The binding site on this archaeal dihydroneopterin aldolase poses a mixed chemical problem: its helices and loops expose small and bulky nonpolar side chains among acidic ones. A binder, here a nanobody, must cover the nonpolar surface without stranding nearby charges. All structures are computed, and every statement about binding comes from prediction rather than measurement.

Target sequence: MMSSTEKGESMLEDPLAVLLQRRGVTGVTTLALRDHVVEMELGILPEEQDRTQRIRFDVELHLIGAAAPAEDQIDQVLDYDFIIATIDAAAAGGRTNLLETVVADMLDTYMLPHEVEAASVTATKLDVYDGDAEVGCRMIRIRD

Starting nanobody: EVQLVESGGGLVQAGGSLRLSCVASGIILDSNKMAWYRQPPGNERDWVATIVGGYTLYADSVKGRFTVSRDNAKNTLYLQMNSLEPEDTATYYCWDQWYRIWGQGTLVTVSS

The two are predicted to dock like this:
Amino acid sequence: MMSSTEKGESMLEDPLAVLLQRRGVTGVTTLALRDHVVEMELGILPEEQDRTQRIRFDVELHLIGAAAPAEDQIDQVLDYDFIIATIDAAAAGGRTNLLETVVADMLDTYMLPHEVEAASVTATKLDVYDGDAEVGCRMIRIRD
Amino acid sequence: EVQLVESGGGLVQAGGSLRLSCVASGIILDSNKMAWYRQPPGNERDWVATIVGGYTLYADSVKGRFTVSRDNAKNTLYLQMNSLEPEDTATYYCWDQWYRIWGQGTLVTVSS
Repeated sequence: MMSSTEKGESMLEDPLAVLLQRRGVTGVTTLALRDHVVEMELGILPEEQDRTQRIRFDVELHLIGAAAPAEDQIDQVLDYDFIIATIDAAAAGGRTNLLETVVADMLDTYMLPHEVEAASVTATKLDVYDGDAEVGCRMIRIRD
Repeated sequence: EVQLVESGGGLVQAGGSLRLSCVASGIILDSNKMAWYRQPPGNERDWVATIVGGYTLYADSVKGRFTVSRDNAKNTLYLQMNSLEPEDTATYYCWDQWYRIWGQGTLVTVSS
């Protein structure tokens, strides 16, 4: 009955961003890539062998320290090319048995820059069950 | 067989420079995620720099002083280290994520 926007942007925010806010993390900039589809060799099922399948990636990086760029320089700033390069490297890496392994490896990379306070990777198999269902894995890392 | 071999380490005075090489054999370097790590004496292995595709990342302690690069024609990953400090003393290791292999390491000693 009363407004669903009582907490400002909470209805539109990613749950990880809300969690960071509750932990008192301020000055967060989120870089997000949605609906990036690549073909990968992945899986252990017989019907997955000798073929690629479409995997959709959704990635969010939550950065600290980007609130007021003191210099407009490109060499020190994380951007969407970092997100895409990591996905493309995973896709080029040959057959992997588990989607969870791919996602964990990607999070290891995304958490390397100190500026990344938290990251979320969702990977979705699009071609399982003749396309009648989507199954996937989502992992979140938060800097300790 | 897949192998990484580091070279270029040695003794250098503070403020000096070294260039490390990591030559890969049995694989083709392209957009693989590769990295440099270092292990100071008596300490754990620490991340130094990563290259993934053409994108490069650095630990805060080496930003502005170290540059990672890759020459795919030579199947070689490089680490250019400038303005070296005694704290940079460590064995430096090359890592490739595709094959999950380490090199044998090359020792860098920076004297004051």

Numbering runs sequentially along each chain, not by an antibody scheme. Every substitution is made in the nanobody, on the running best, which is initially the starting design.

The variant with Tyr55 to Ile and Leu57 to Gln is predicted to perform far worse than the running best. Originally, these CDR2 residues flank target Phe82, with Tyr55 also against target Asp81 and Leu57 against target Leu112 and Pro113. The variant has no reliable pose, plausibly because it removes a ring and puts an amide on nonpolar surface.

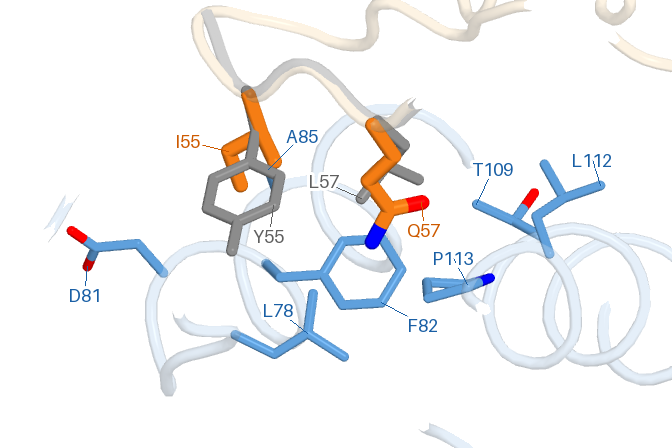
Tyr55 to Ile and Leu57 to Gln, laid onto the earlier pose near target Phe82 and Leu112, with old side chains gray, new ones orange and target residues blue. Here and below, any dashes link polar atoms that lie close in one sampled model; the description keeps to bonds found in a majority of the models.

With Val52 to Tyr and Leu57 to Ile, modelled binding is far weaker. Val52, in CDR2, only grazes target Phe82, Ala85, Thr86 and Ala89. Tyrosine may be too large there, but no dependable pose emerges to show it.

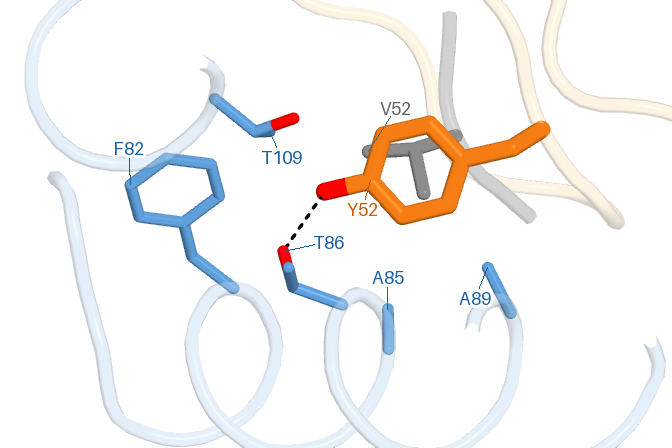
Val52 to Tyr near target Phe82, Ala85, Thr86 and Ala89.

After Leu57 to Arg and Arg100 to Ile, the binder is predicted to bind far more loosely. Its placement becomes uncertain. The pair puts a charge where leucine covered nonpolar surface and removes the CDR3 salt bridge to target Asp105, and either could be costly.

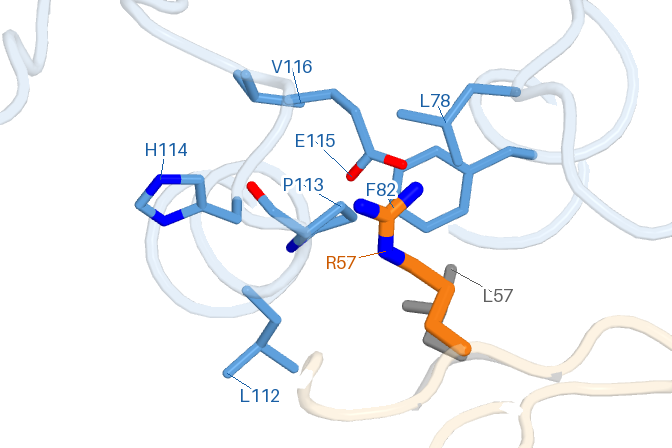
Leu57 to Arg, laid onto the earlier pose near target Phe82, Leu112 and Pro113.

Given Lys33 to Tyr and Leu57 to Tyr, expected binding is greatly diminished. Lys33, in CDR1, lies against target Thr109 and hydrogen-bonds to it. The new rings may crowd the interface, although the model settles on no pose.

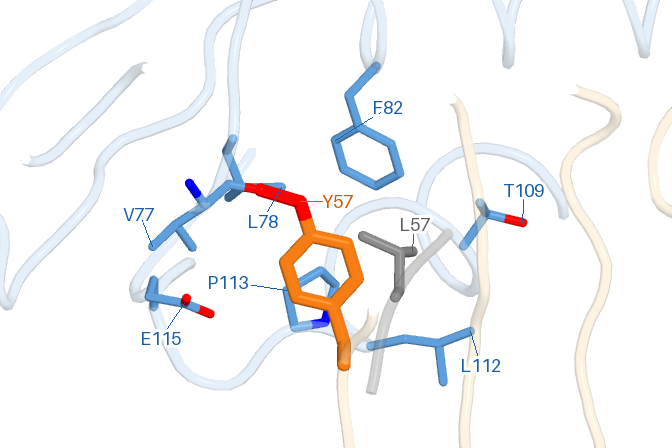
Leu57 to Tyr near target Phe82, Leu112 and Pro113.

Against the target, the Val52 to Ile and Tyr55 to Gly variant is predicted to perform far worse. No trustworthy pose results. Glycine cannot replace the tyrosine ring on target Asp81 and Phe82, which is a likely cost.

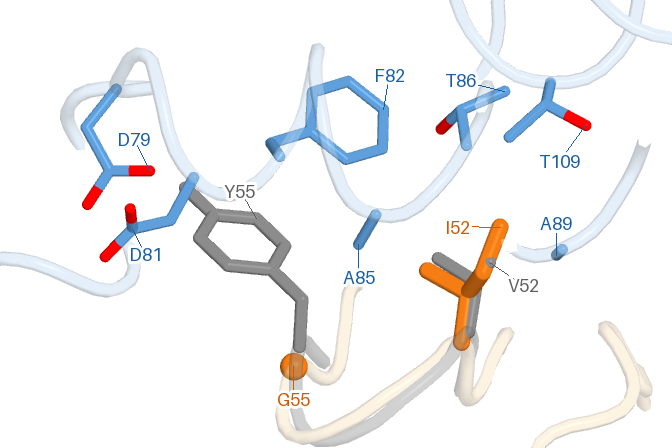
Val52 to Ile and Tyr55 to Gly near target Asp81, Phe82 and Ala85.

Val52 to Ser with Leu57 to Met also gives far weaker computed binding. The pose is unresolved, leaving open whether the polar serine or the flexible methionine is the poorer match for the surface around target Phe82.

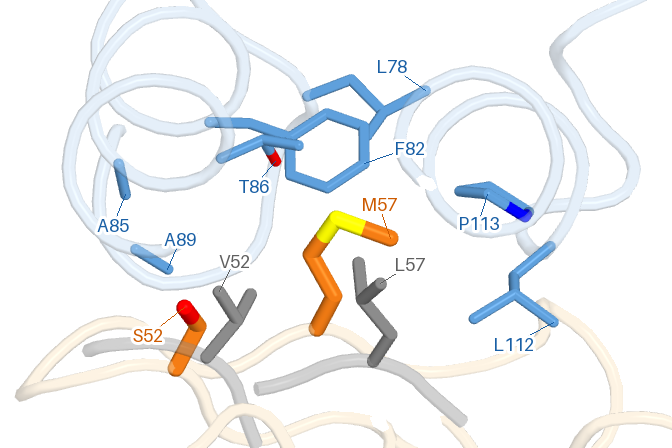
Leu57 to Met and Val52 to Ser near target Phe82, Ala85 and Leu112.

After Val52 to Leu and Arg100 to Tyr, the binder is expected to bind about as before. Leu52 reaches target Ala85, Thr86 and Ala89, while Tyr100 trades the salt bridge with target Asp105 for a hydrogen bond. Binder Thr50 and Trp98 lose their packing on target Leu112 and Ala92, respectively, so gains and losses may cancel. The starting design remains the running best.

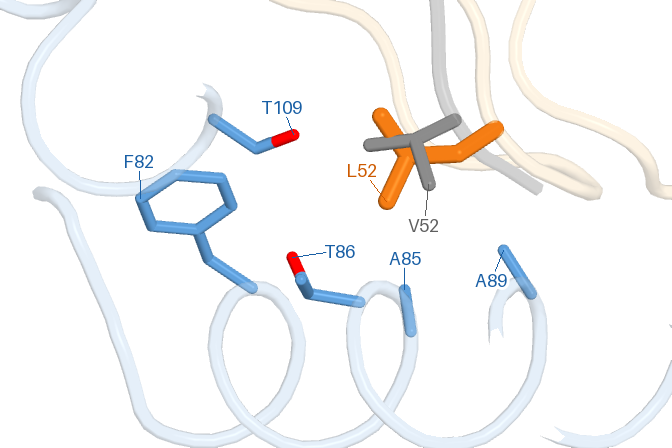
Val52 to Leu near target Ala85, Thr86 and Ala89.

Given Leu29 to Ile, Ser31 to Asn and Gly53 to Leu, the model expects diminished binding. Leu29 and Gly53 have no consistent target contact beforehand, and Ser31 just brushes target Ala89. With no reliable pose for the variant, contacts do not explain the loss.

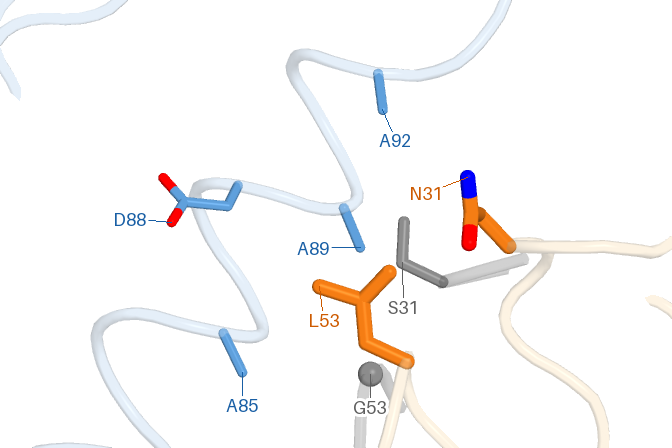
Gly53 to Leu and Ser31 to Asn near target Asp88, Ala89 and Ala92.

The variant with Gly53 to Leu and Leu57 to Ile is predicted to perform better, and becomes the running best. Leu53 covers target Asp88 and Ala89, which glycine could not reach, and binder Val52 settles onto target Ala85. Ile57 keeps target Phe82 and Pro113 but loses Leu112, while binder Trp98 leaves target Ala92. Broader helix coverage may explain the gain, though both substitutions also appear in poorer combinations and neither is isolated.

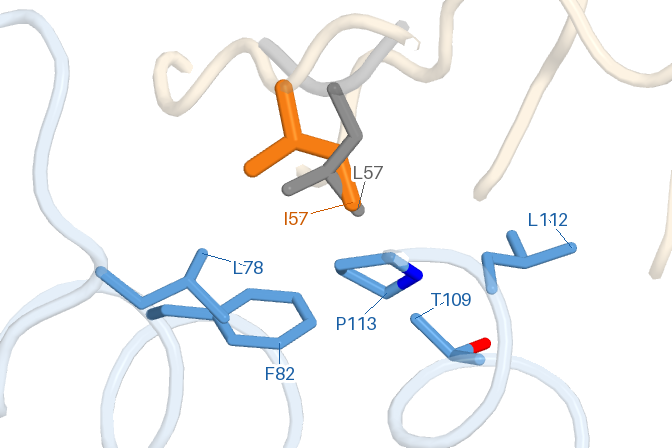
Leu57 to Ile near target Phe82, Leu112 and Pro113.

With Val52 to Ile, Tyr55 to Ser and Ile57 to Ser, modelled binding is far weaker. In the running best, Tyr55 also hydrogen-bonds to target Asp79. The serines probably leave target Phe82 uncovered, although the variant cannot be placed with confidence.

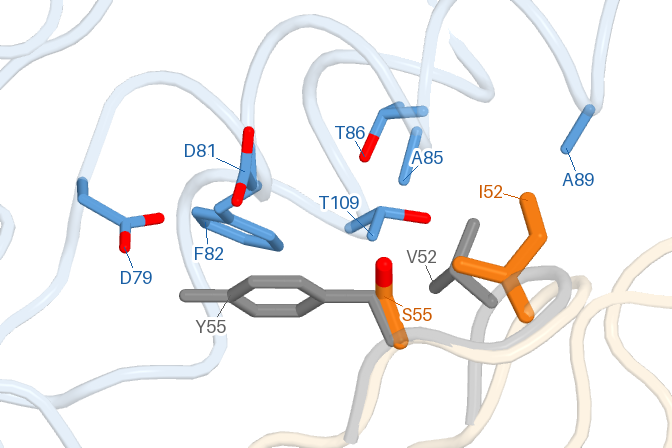
Tyr55 to Ser and Val52 to Ile, laid onto the earlier pose near target Asp79, Phe82 and Ala85.

After Trp98 to Asn and Arg100 to Lys, the binder is predicted to bind tighter, and both CDR3 substitutions are carried forward. Lys100 preserves the salt bridge to target Asp105. Trp98 rested on target Gly94, whereas Asn98 only skims target Gly93. The ring is evidently dispensable, but these contacts do not account for the improvement.

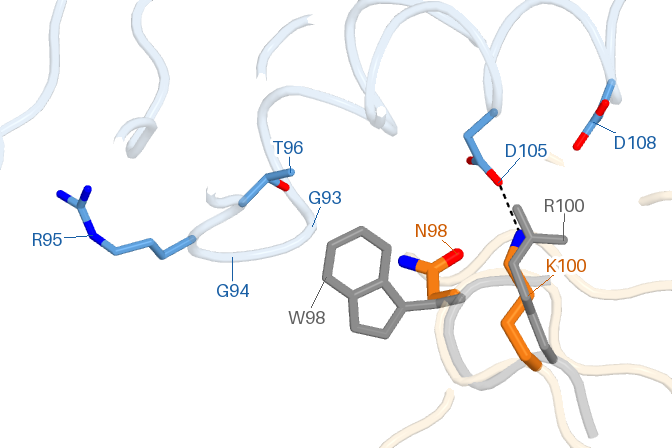
Trp98 to Asn and Arg100 to Lys near target Gly93, Gly94 and Asp105.

Given Val52 to Gly and Leu53 to Tyr, expected binding is greatly diminished. No stable placement is found. Glycine gives up the valine's contact with target Ala85, and tyrosine may fit target Asp88 and Ala89 less well than leucine.

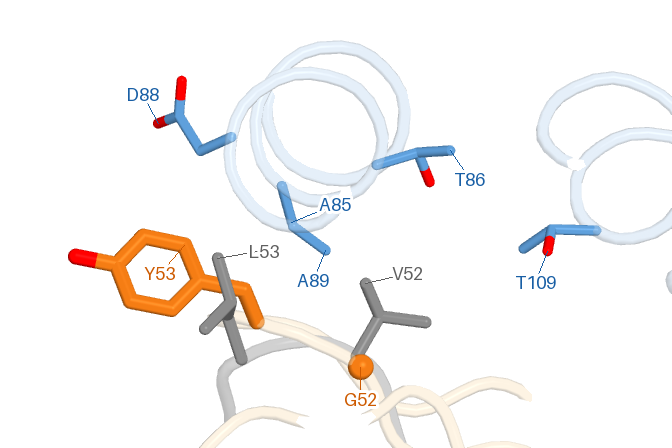
Leu53 to Tyr and Val52 to Gly, laid onto the earlier pose near target Ala85, Asp88 and Ala89.

The Asp30 to Lys and Ser31 to Asn variant is predicted to perform on par with the running best and does not replace it. Position 30 in CDR1 stays clear of the target with either charge. Asn31 rests on target Ala92, which serine only grazed, without evident benefit.

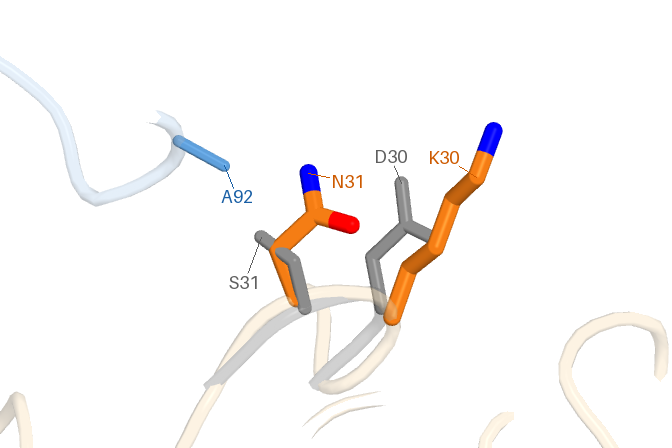
Ser31 to Asn and Asp30 to Lys, with target Ala92.

With Asp30 to Lys, Ser31 to Asn and Lys33 to Val, computed binding is tighter, and all three are carried forward. Because the first two are neutral as a pair, Val33 makes the difference in this background. It gives up the lysine's salt bridge to target Asp105 and packing on target Thr109, only lightly touching target Ala89 and Thr109. Binder Val52 gains target Thr86, while Tyr55 loses target Ala85. A compact side chain may let the surfaces seat better, or spare the cost of burying a charge.

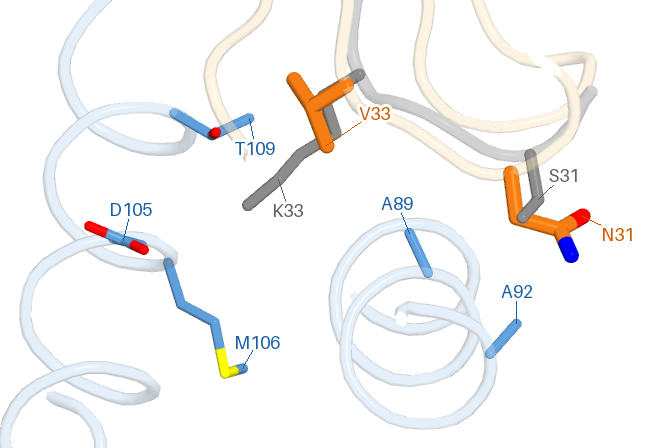
Lys33 to Val and Ser31 to Asn near target Ala89, Ala92, Asp105 and Thr109.

After Val33 to Ile, Tyr55 to Met and Ile57 to Val, the binder is expected to bind more loosely. Ile33 packs against target Ala89, and Met55 against target Asp81 and Ala85. However, methionine loses the tyrosine's contact with target Phe82 and its hydrogen bonds to target Asp79 and the Val77 backbone. The shorter Val57 also misses target Leu112, which Ile57 reaches in the running best. These losses plausibly outweigh the new packing.

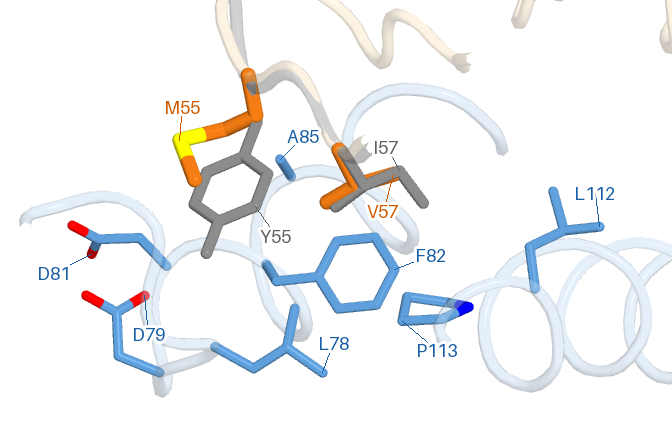
Tyr55 to Met and Ile57 to Val near target Asp79, Asp81, Phe82 and Leu112.

Given Val52 to Ile, Leu53 to Glu and Ile57 to Leu, the model expects diminished binding. Ile52 exchanges target Thr86 for Phe82, Leu57 loses target Leu112, and framework Trp47 loses target Pro113. Glu53 keeps only a faint contact with target Ala89, perhaps because target Asp88 repels it.

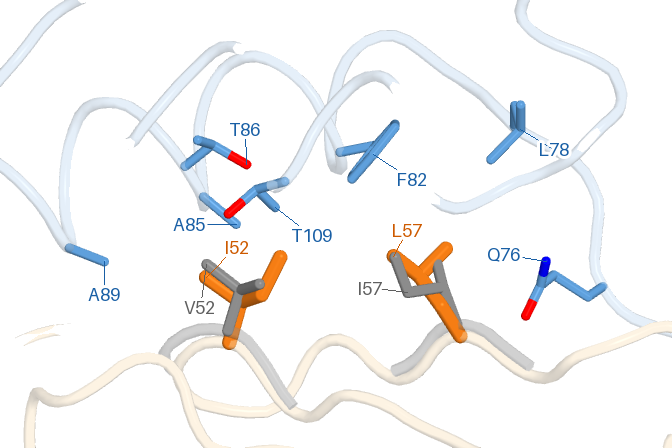
Ile57 to Leu and Val52 to Ile near target Phe82, Ala85 and Thr86.

The Leu53 to Trp and Gln97 to Arg variant is predicted to perform far worse. Trp53 extends the leucine's footprint to target Ala85 and Ala92. Arg97, in CDR3, keeps the hydrogen bond to target Thr109 and gains packing and a salt bridge with target Asp108, but loses the glutamine's hydrogen bond to the target Asp105 backbone. The contacts alone do not explain so large a drop, though the added bulk may strain the fit.

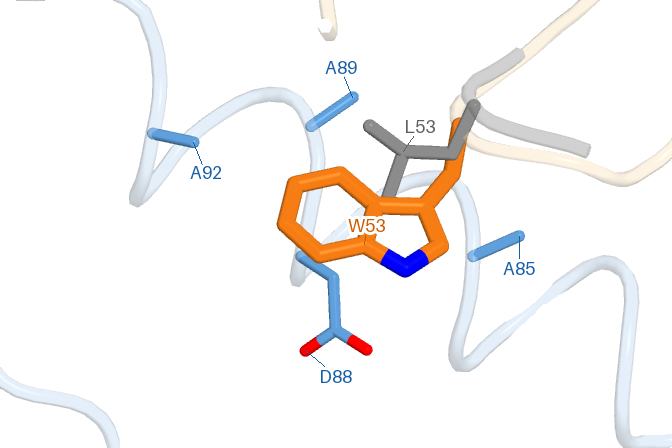
Leu53 to Trp near target Ala85, Asp88, Ala89 and Ala92.

The best design overall carries Asp30 to Lys, Ser31 to Asn, Lys33 to Val, Gly53 to Leu, Leu57 to Ile, Trp98 to Asn and Arg100 to Lys. It has a confidently modelled interface and is predicted to bind far better than the start.

Final nanobody: EVQLVESGGGLVQAGGSLRLSCVASGIILKNNVMAWYRQPPGNERDWVATIVLGYTIYADSVKGRFTVSRDNAKNTLYLQMNSLEPEDTATYYCWDQNYKIWGQGTLVTVSS

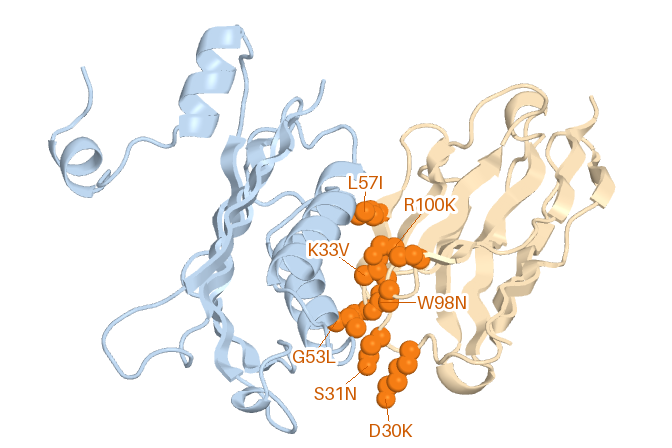
The final complex, with the target pale blue, the binder pale orange and side chains that differ from the start as orange spheres.

For this target, the predictions favor a largely nonpolar CDR2. Binder Tyr55 and Ile57 cover target Phe82, with the tyrosine also hydrogen-bonding to the adjacent loop. Medium aliphatic side chains, Val52 and Leu53, lie along the target helix from Ala85 to Ala89, while binder Trp47, Thr50 and Ile57 cover target Leu112. Position 33 does better with compact valine than with lysine.

The favored polar contacts are binder Gln97 to target Thr109 and the Asp105 backbone, and binder Lys100 to the Asp105 carboxylate. Framework Lys63 pairs with target Glu115, though binder Asp60 places a like charge nearby.

Although the evidence comes from combined substitutions, the predictions argue against replacing Tyr55, against polar or aromatic residues at 57, against large rings at 52 or 53, and against an acid facing target Asp88. Additional contacts and salt bridges do not by themselves improve predicted binding.